Client: What surface does this minibinder cover on its target, a RiboL-PSP-HEPN domain-containing protein from Bacteroidota?

The target sequence is: MSNHSKEYNNIDEMLIASQTMRNYQLMHNAIRNDYIVLLEITGKSQENQKSFDALYRACIISMFSLVESDIYGLNVLDPYPNYSDKHDFTSKLEKTFKQISRTWEKEEIKQQYFYSCKPQLKVLKRMRDEIIHPKEISHIHIATETKFKELKAVFNDYDSFINDLMNNFFLSTKINLFK

The starting binder is: MTENERKQKIVLRNLEEIIESNLELIWQGGTITKEQAEEVLAEVRAILKTPPVDDARKVIKVIKDLLEALLNQ

Predicted complex (target, then binder):
């Protein structure tokens, strides 16, 4: 079974899909651009440890605003079966990008990201949850140069993955011209 | 103008914005130069301004073929 591309059969479906794609890209770009600015400000704060710690924690939190917005927006466009916003983060992440990469014929890109990079994203997700709902002092993660470099690497890997998926994003969608 | 023609025009306008955003991300990522992205976008805009056919699906196919050709240099 090789057919898994999304098809749009009439103008109303194309209208909804194009609006959804546009809205997804507007949201993604706005959140991504703000996050890059935050990373730059954080990098410049390293000589003031209190600022570095606070901004580092903000970077961890804000990264998951980007990731969760992408998960939501991609499921509005092309939901995996039985999608629920209340599903576990790891499950949503995996199912969302499995569905989308199949639809856009980018499965190898997804497999490389999941193998090489997703474990580190999951570590950051746990740190974000601890920062948001702290139960002990170790949950208030403090910054080091090494930890900040690791955070930037996780973002760069995710960003490259999304950019590779979104390269020809519109053009990977199939439209039935003759049915 | 019919309602169907109006909807097609909206689809094509949304397409222009989608392509602009994609190309901006691609050149910021370094795959192509800013000048290459601007040239591709200008060609897309010319097609959308004077569509070669009156079926949005076929216009989308023309644009898809153009972008694949330009981005795979």
């Amino acid at each position: 079974m090789s057919n898994h591309s999304k098809e749009y059969n009439n103008i109303d479906e194309m209208l909804i899909a194009s609006q959804t794609m546009r809205n997804y890209q507007l949201m993604h770009n706005a959140i991504r651009n703000d996050y890059i600015v935050l990373l730059e400000i954080t990098g410049k704060s390293q000589e003031n440890q209190k600022s570095f710690d606070a901004l580092y924690r903000a970077c961890i939190i804000s990264m998951f605003s980007l990731v969760e917005s992408d998960i939501y927006g991609l499921n509005v466009l092309d939901p995996y079966p039985n999608y629920s916003d209340k599903h576990d983060f790891t499950s949503k992440l995996e199912k969302t990008f499995k569905q989308i990469s199949r639809t856009w014929e980018k499965e190898e890109i997804k497999q490389q990201y999941f193998y090489s990079c997703k474990p580190q994203l999951k570590v950051l997700k746990r740190m974000r949850d601890e920062i948001i709902h702290p139960k002990e002092i170790s949950h208030i993660h403090i910054a080091t140069e090494t930890k900040f470099k690791e955070l930037k690497a996780v973002f760069n890997d995710y960003d490259s993955f999304i950019n590779d998926l979104m390269n020809n994003f519109f053009l990977s969608t199939k439209i039935n011209l003759f049915k | 103008m019919t309602e169907n023609e109006r909807k097609q025009k909206i689809v094509l306008r949304n397409l222009e914005e989608i392509i602009e955003s994609n190309l901006e991300l691609i050149w910021q990522g370094g795959t192509i130069t800013k000048e290459q992205a601007e040239e591709v976008l200008a060609e897309v805009r010319a097609i959308l301004k004077t569509p070669p056919v009156d079926d949005a699906r076929k216009v989308i196919k023309v644009i898809k073929d153009l972008l694949e050709a330009l981005l795979n240099q």

Consultant: It covers helical stretches near both ends of the target chain and an adjoining loop, a surface mixing hydrophobic, polar and charged side chains. All structures and outcomes here are computed predictions, not assay results.

Client: The first round is K7M with I10Y. Does that make a better binder than the start?

Consultant: No, it is predicted to be far poorer. Binder K7 and I10 originally lie against target L15, and K7 forms a salt bridge with target D12. Methionine cannot keep that charge pair, a plausible cost, but the variant has no reliable pose to inspect. The start remains the working design.

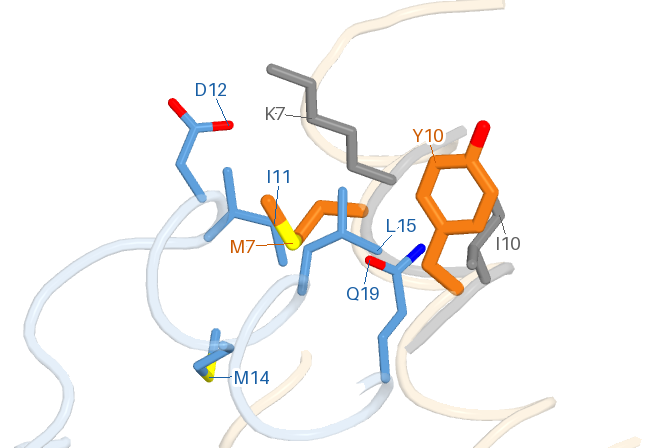
K7M and I10Y overlaid on the earlier pose near target I11, D12 and L15, with old side chains gray, new ones orange and target residues blue. Dashes in these pictures mark polar contacts in a single prediction; the discussion ignores those that don't recur across predictions.

Client: Is L25H with A56I an upgrade or a downgrade?

Consultant: A predicted upgrade, and both are kept. Binder position 25 trades contact with target R32 for a hydrogen bond to target N29 and contact with N163. The larger binder I56 reaches target I11, where alanine had no steady partner. Either change could be responsible.

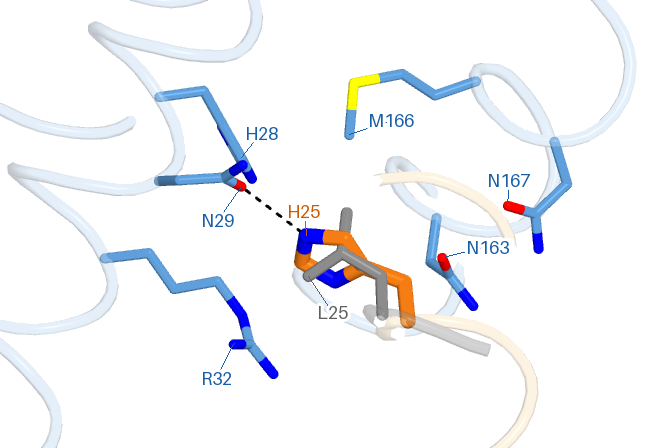
L25H beside target N29, R32 and N163.

Client: What is the effect of N4Q, K7Y, N14L and E68D?

Consultant: Strongly negative in the prediction, with no dependable placement. Tyrosine cannot replace binder K7's salt bridge to target D12, nor leucine binder N14's hydrogen bond to target S18. Those losses may matter more than the changes beside target I11 and L171.

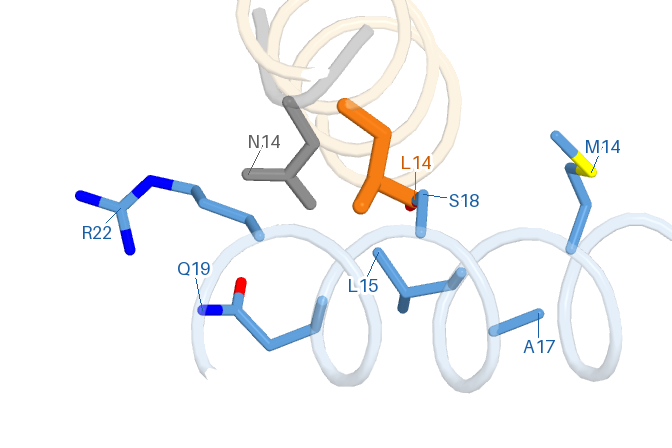
N14L overlaid on the earlier pose near target S18, Q19 and R22.

Client: How does I19L with K64F rank against the working design?

Consultant: Below it in predicted binding. Both binder positions lose contact with target F170. Phenylalanine at 64 still meets target L171, but its ring cannot supply lysine's hydrogen bond to the backbone of target T173.

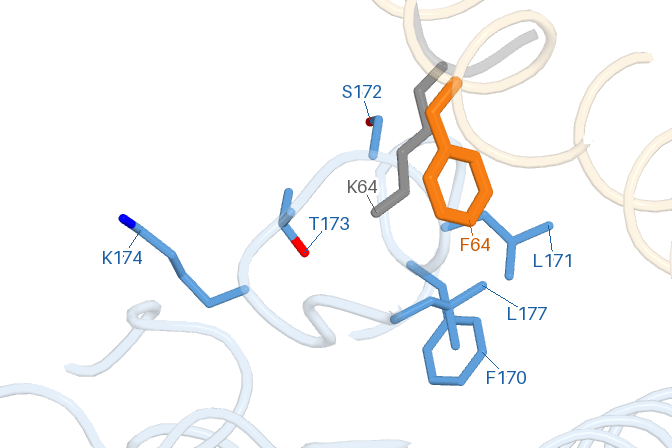
K64F near target F170, L171 and T173.

Client: N14E, H25L, V53N and L71K: gain, loss or wash?

Consultant: A predicted loss. Binder positions 14 and 25 give up hydrogen bonds to target S18 and N29. Binder K71 gains one to target N168 but sits near target K106, where like charges may repel. Binder position 53 has no steady contact either way.

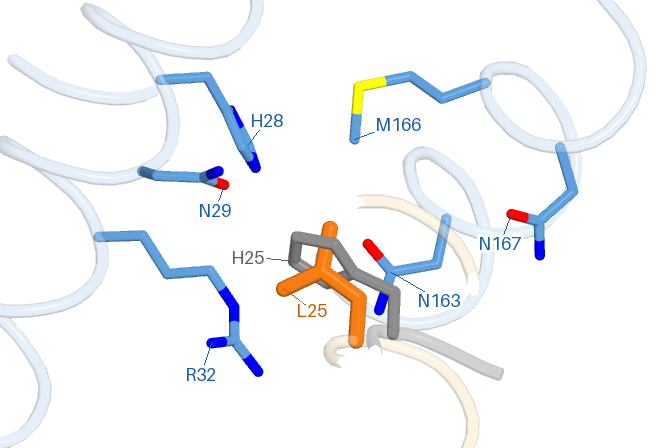
H25L near target N29, R32 and N163.

Client: Does V11L with D55M give a better binder?

Consultant: No, a poorer one is predicted. Binder L11 keeps valine's contacts with target M14 and L15 and adds target I11, while binder loop position 55 stays off the interface. The contacts do not explain the decline.

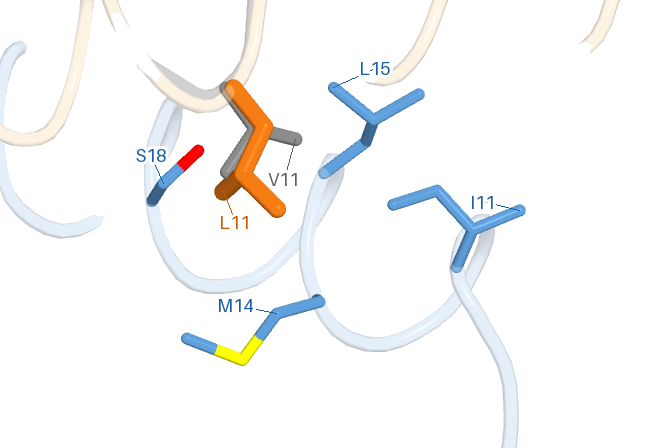
V11L among target I11, M14, L15 and S18.

Client: Is N22R with L67F an upgrade or a downgrade?

Consultant: An upgrade as modelled, so both carry forward. Binder R22 keeps the hydrogen bond to target Q25, and its long side chain also bonds to target N163 and N167 and rests against M166. Binder position 67 shifts from target F170 to N167. Arginine's reach may outweigh binder H25's lost bond to target N29, though its share is not isolated.

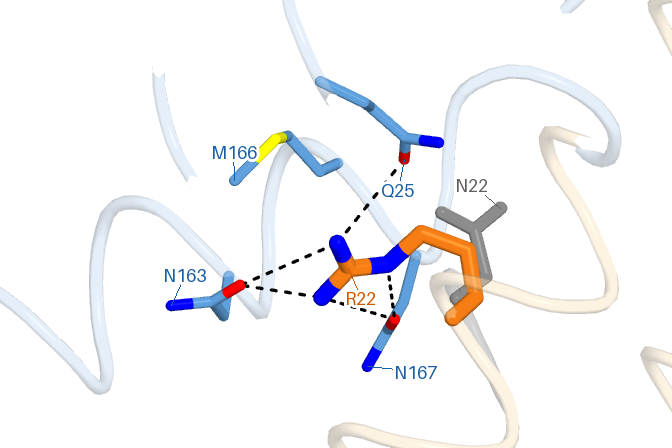
N22R with target Q25, N163, M166 and N167.

Client: What is the effect of R22H with H25M?

Consultant: Negative, by prediction. The shorter binder H22 keeps a hydrogen bond to target N167 but loses those to Q25 and N163. Binder M25 touches target R32 and N163 without histidine's bond to the latter. The thinner polar network is a possible cause.

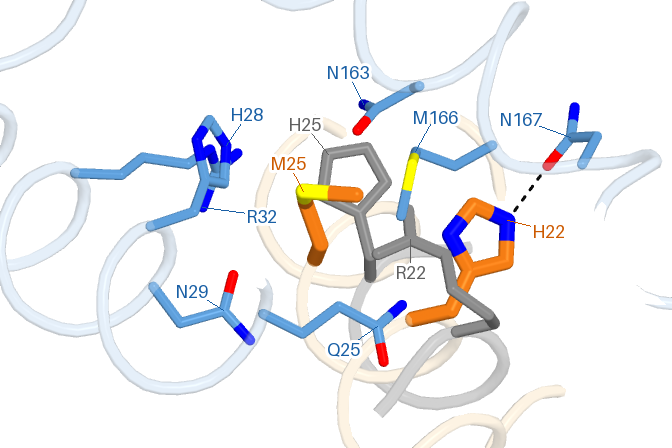
R22H and H25M near target Q25, R32, N163 and N167.

Client: Where does S21L with I26L rank?

Consultant: Above the working design in predicted binding, and it takes over. Binder position 21 exchanges a hydrogen bond to target N29 for hydrophobic contact with target L26, while the binder's own position 26 loosens against target N167. The new leucine pairing may help, as may added contacts from binder helix 3 to target I11, M14 and S172.

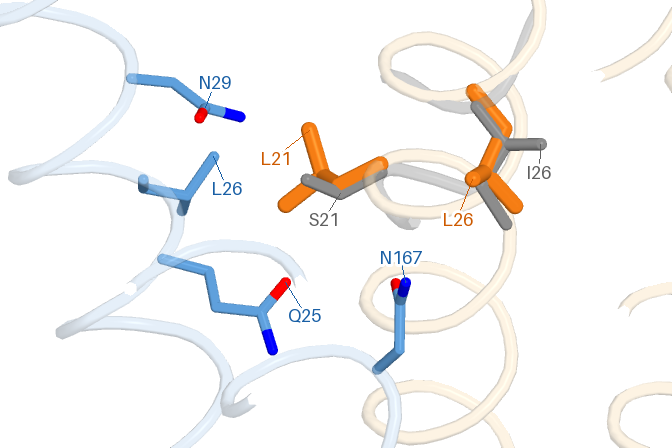
S21L and I26L beside target Q25, L26, N29 and N167.

Client: I19L, H25L, P51M and D54S: gain, loss or wash?

Consultant: A computed gain, and all are kept. Binder L19 stays against target F170, and binder L25 trades a hydrogen bond to target N163 for contact with N29 and R32. Neither loop mutation makes steady contact. Elsewhere, helix 1 gains contacts, including binder L15 with target F169, while helix 3 loses those it just acquired. I19L and H25L each appeared in a losing combination earlier, so context seems to matter.

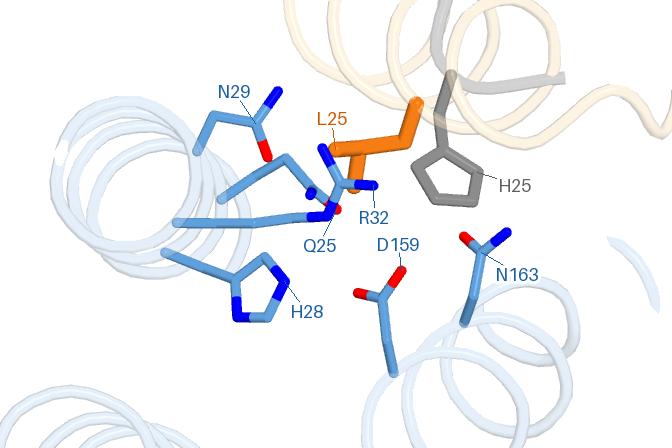
H25L with target H28, N29, R32 and N163.

Client: Is the version with E17W and I18V a better binder?

Consultant: No, it is expected to be far poorer. Binder W17 still touches target R22 but cannot form glutamate's salt bridge. The smaller binder V18 retains target M21, R22 and F170 while losing S18 and F169. Lost charge pairing and looser packing could both contribute.

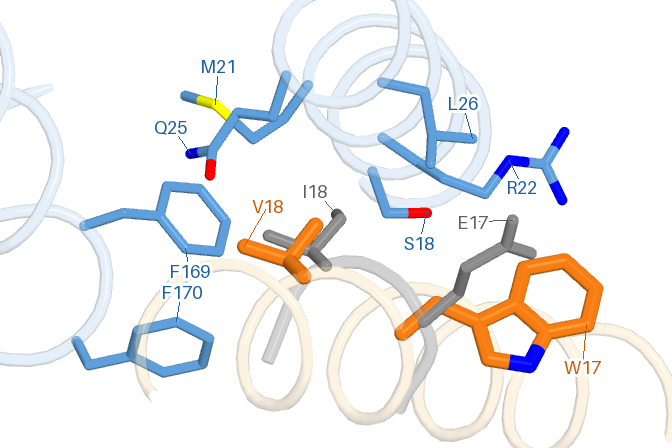
E17W and I18V near target S18, M21, R22, F169 and F170.

Client: Upgrade or downgrade for Q8V with L21F?

Consultant: A predicted downgrade. Binder position 8 touches target I11 either way. Binder F21 still meets target Q25 and L26, but loses leucine's contact and backbone hydrogen bond with target N29. The bulky ring may fit less well here.

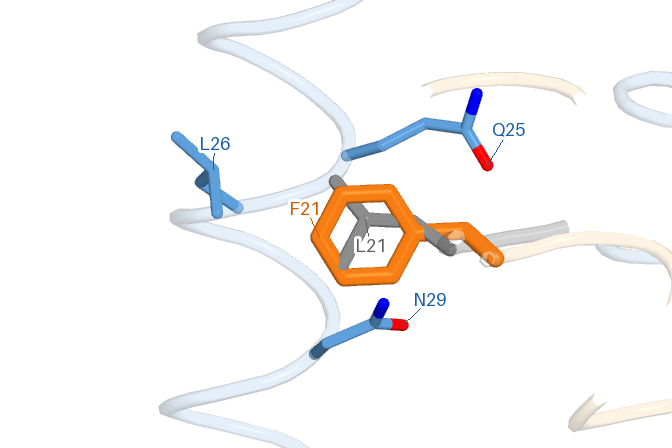
L21F beside target Q25, L26 and N29.

Client: What effect do R22L and F67L have?

Consultant: Neutral, as computed, so the working design stays. Binder L22 loses arginine's hydrogen bonds but lies against target M166, N167 and F170. Binder L67 keeps target F170 and gives up N167 and L171. New packing, including binder L25 against target H28 and N163, may compensate.

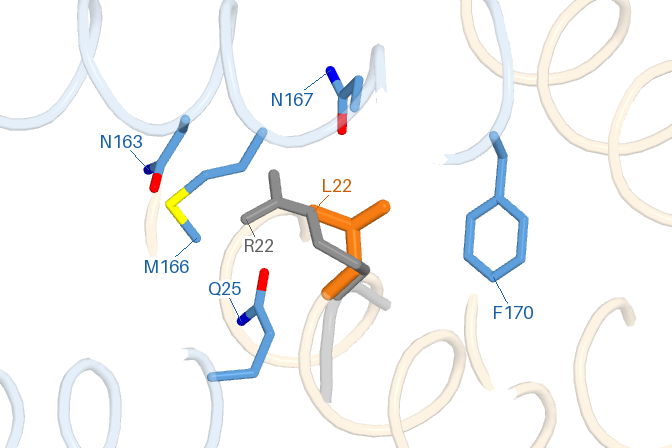
R22L near target N163, M166, N167 and F170.

Client: How should R57Y with E68I be ranked?

Consultant: Below the working design, the prediction says. Binder R57 lies along target loop residues N176 and L177, whereas tyrosine only grazes target I175 and L177. Binder position 68 keeps target L171. A flexible side chain may follow this loop better than a ring does.

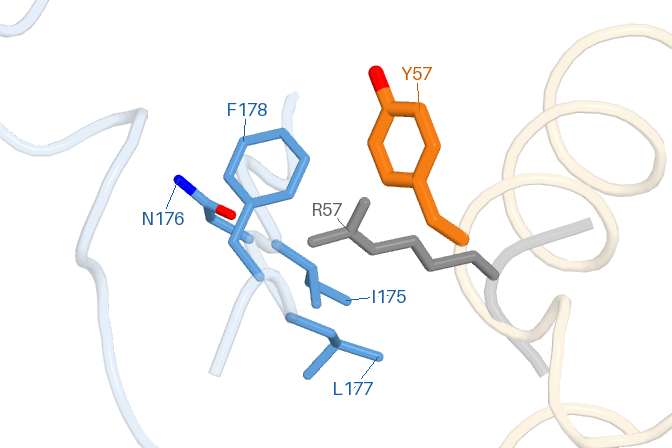
R57Y beside target I175, N176, L177 and F178.

Client: R13W with R22S: gain, loss or wash?

Consultant: A modelled loss. Binder W13 removes a positive charge near target R22 but finds no steady contact. Binder S22 only brushes target Q25 and N167, apparently too short to offer either arginine's hydrogen bonds or leucine's packing.

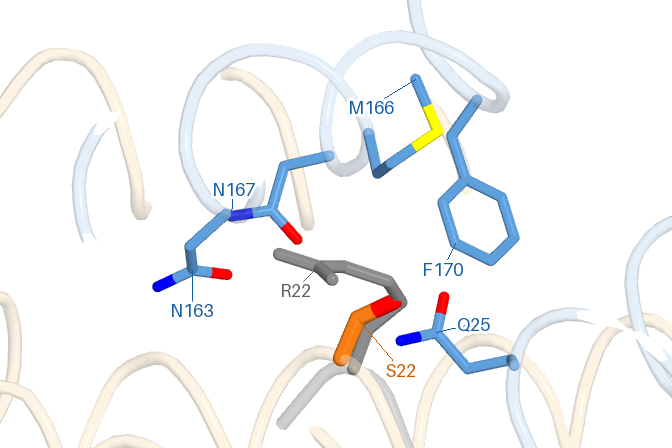
R22S near target Q25, N163, M166 and N167.

Client: Do L15P and R22A make a better binder?

Consultant: No, a far poorer one is predicted, without a trustworthy pose. Proline replaces the binder leucine that meets target F169 and, lacking a backbone amide hydrogen, may disrupt helix 1. Alanine also cannot make binder R22's bonds to target N163 and N167.

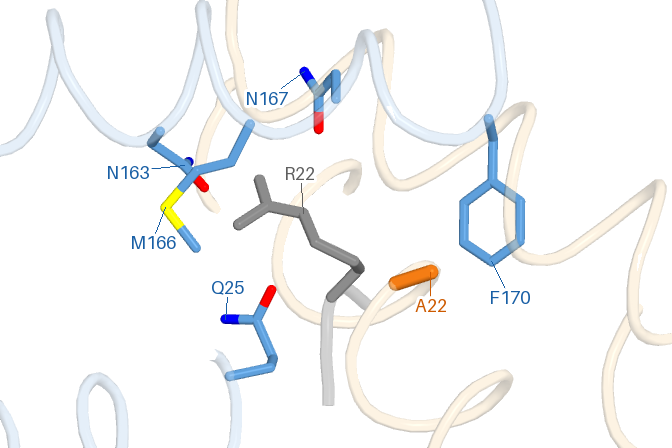
R22A overlaid on the earlier pose near target Q25, N163 and N167.

Client: Is V11R with E17D an upgrade or a downgrade?

Consultant: A large predicted downgrade. Binder R11 leaves target I11 and L15, keeps M14, and bonds to the backbone of target L177 and F178. Binder D17 retains the salt bridge to target R22, so suspicion falls more on placing a long, charged side chain in valine's hydrophobic site.

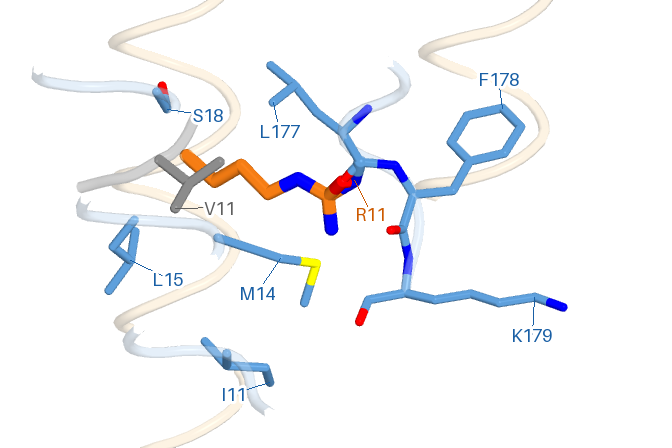
V11R among target I11, M14, L15, L177 and F178.

Client: What is the effect of N14E, L19I, L21S and R22L?

Consultant: Strongly negative, as modelled. Binder position 14 loses hydrogen bonds to target S18 and Q19, and binder position 19 leaves target F170. Binder S21 bonds to target N29 but loses Q25 and L26, while binder L22 touches only target M166. R22L was tolerated alongside F67L, so the other mutations or their combination probably matter.

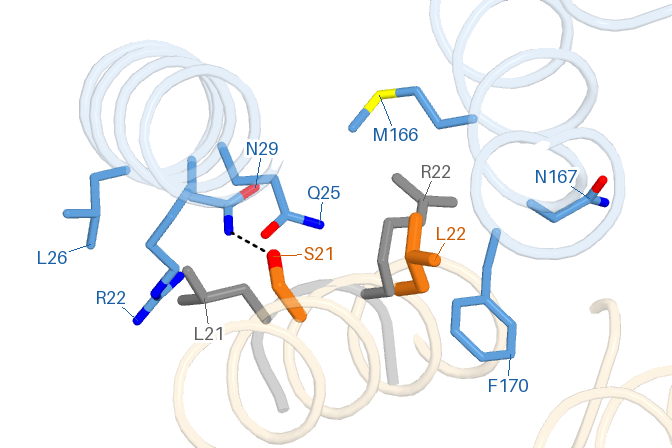
R22L and L21S near target Q25, L26, N29 and M166.

Client: Which design is best overall?

Consultant: The working design from round ten, predicted to bind far better than the start, with a confidently modelled interface. It carries I19L, S21L, N22R, I26L, P51M, D54S, A56I and L67F, with position 25 back to leucine.

Its sequence is: MTENERKQKIVLRNLEEILELRLELLWQGGTITKEQAEEVLAEVRAILKTMPVSDIRKVIKVIKDLFEALLNQ

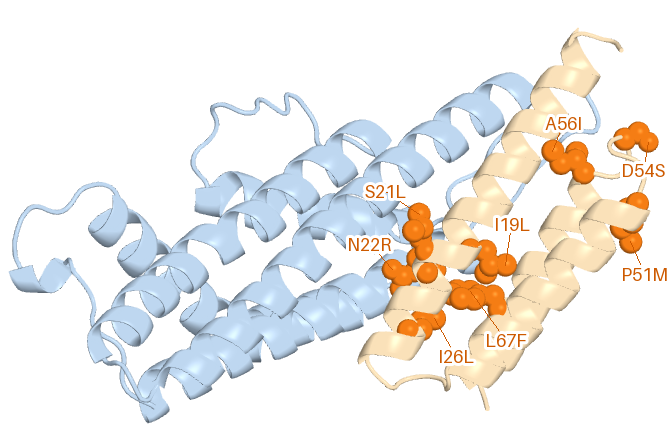
The final complex, with the target pale blue, the binder pale orange and side chains that differ from the start as orange spheres.

Client: What does this target want from a binder?

Consultant: Mutations came in groups, so individual preferences are inferences. Along binder helix 1, the predictions favor complementary polar partners: K7 for target D12, N14 for target S18 and Q19, and an acidic residue at 17 for target R22. Between these they favor aliphatic side chains: valine at 11 against target I11, M14 and L15, binder L15, I18 and L19 over target F169 and F170, and leucine at 21 against target L26.

At binder position 22 they favor arginine reaching target N163 and N167, paired with F67, although leucines at both do about as well. On helix 3 they favor long, flexible R57 and K64 beside the target loop and L171. They disfavor combinations that remove the salt bridges, replace binder N14, enlarge position 11, put a very small residue at 22, introduce proline into helix 1, or place aromatic rings at 21, 57 or 64.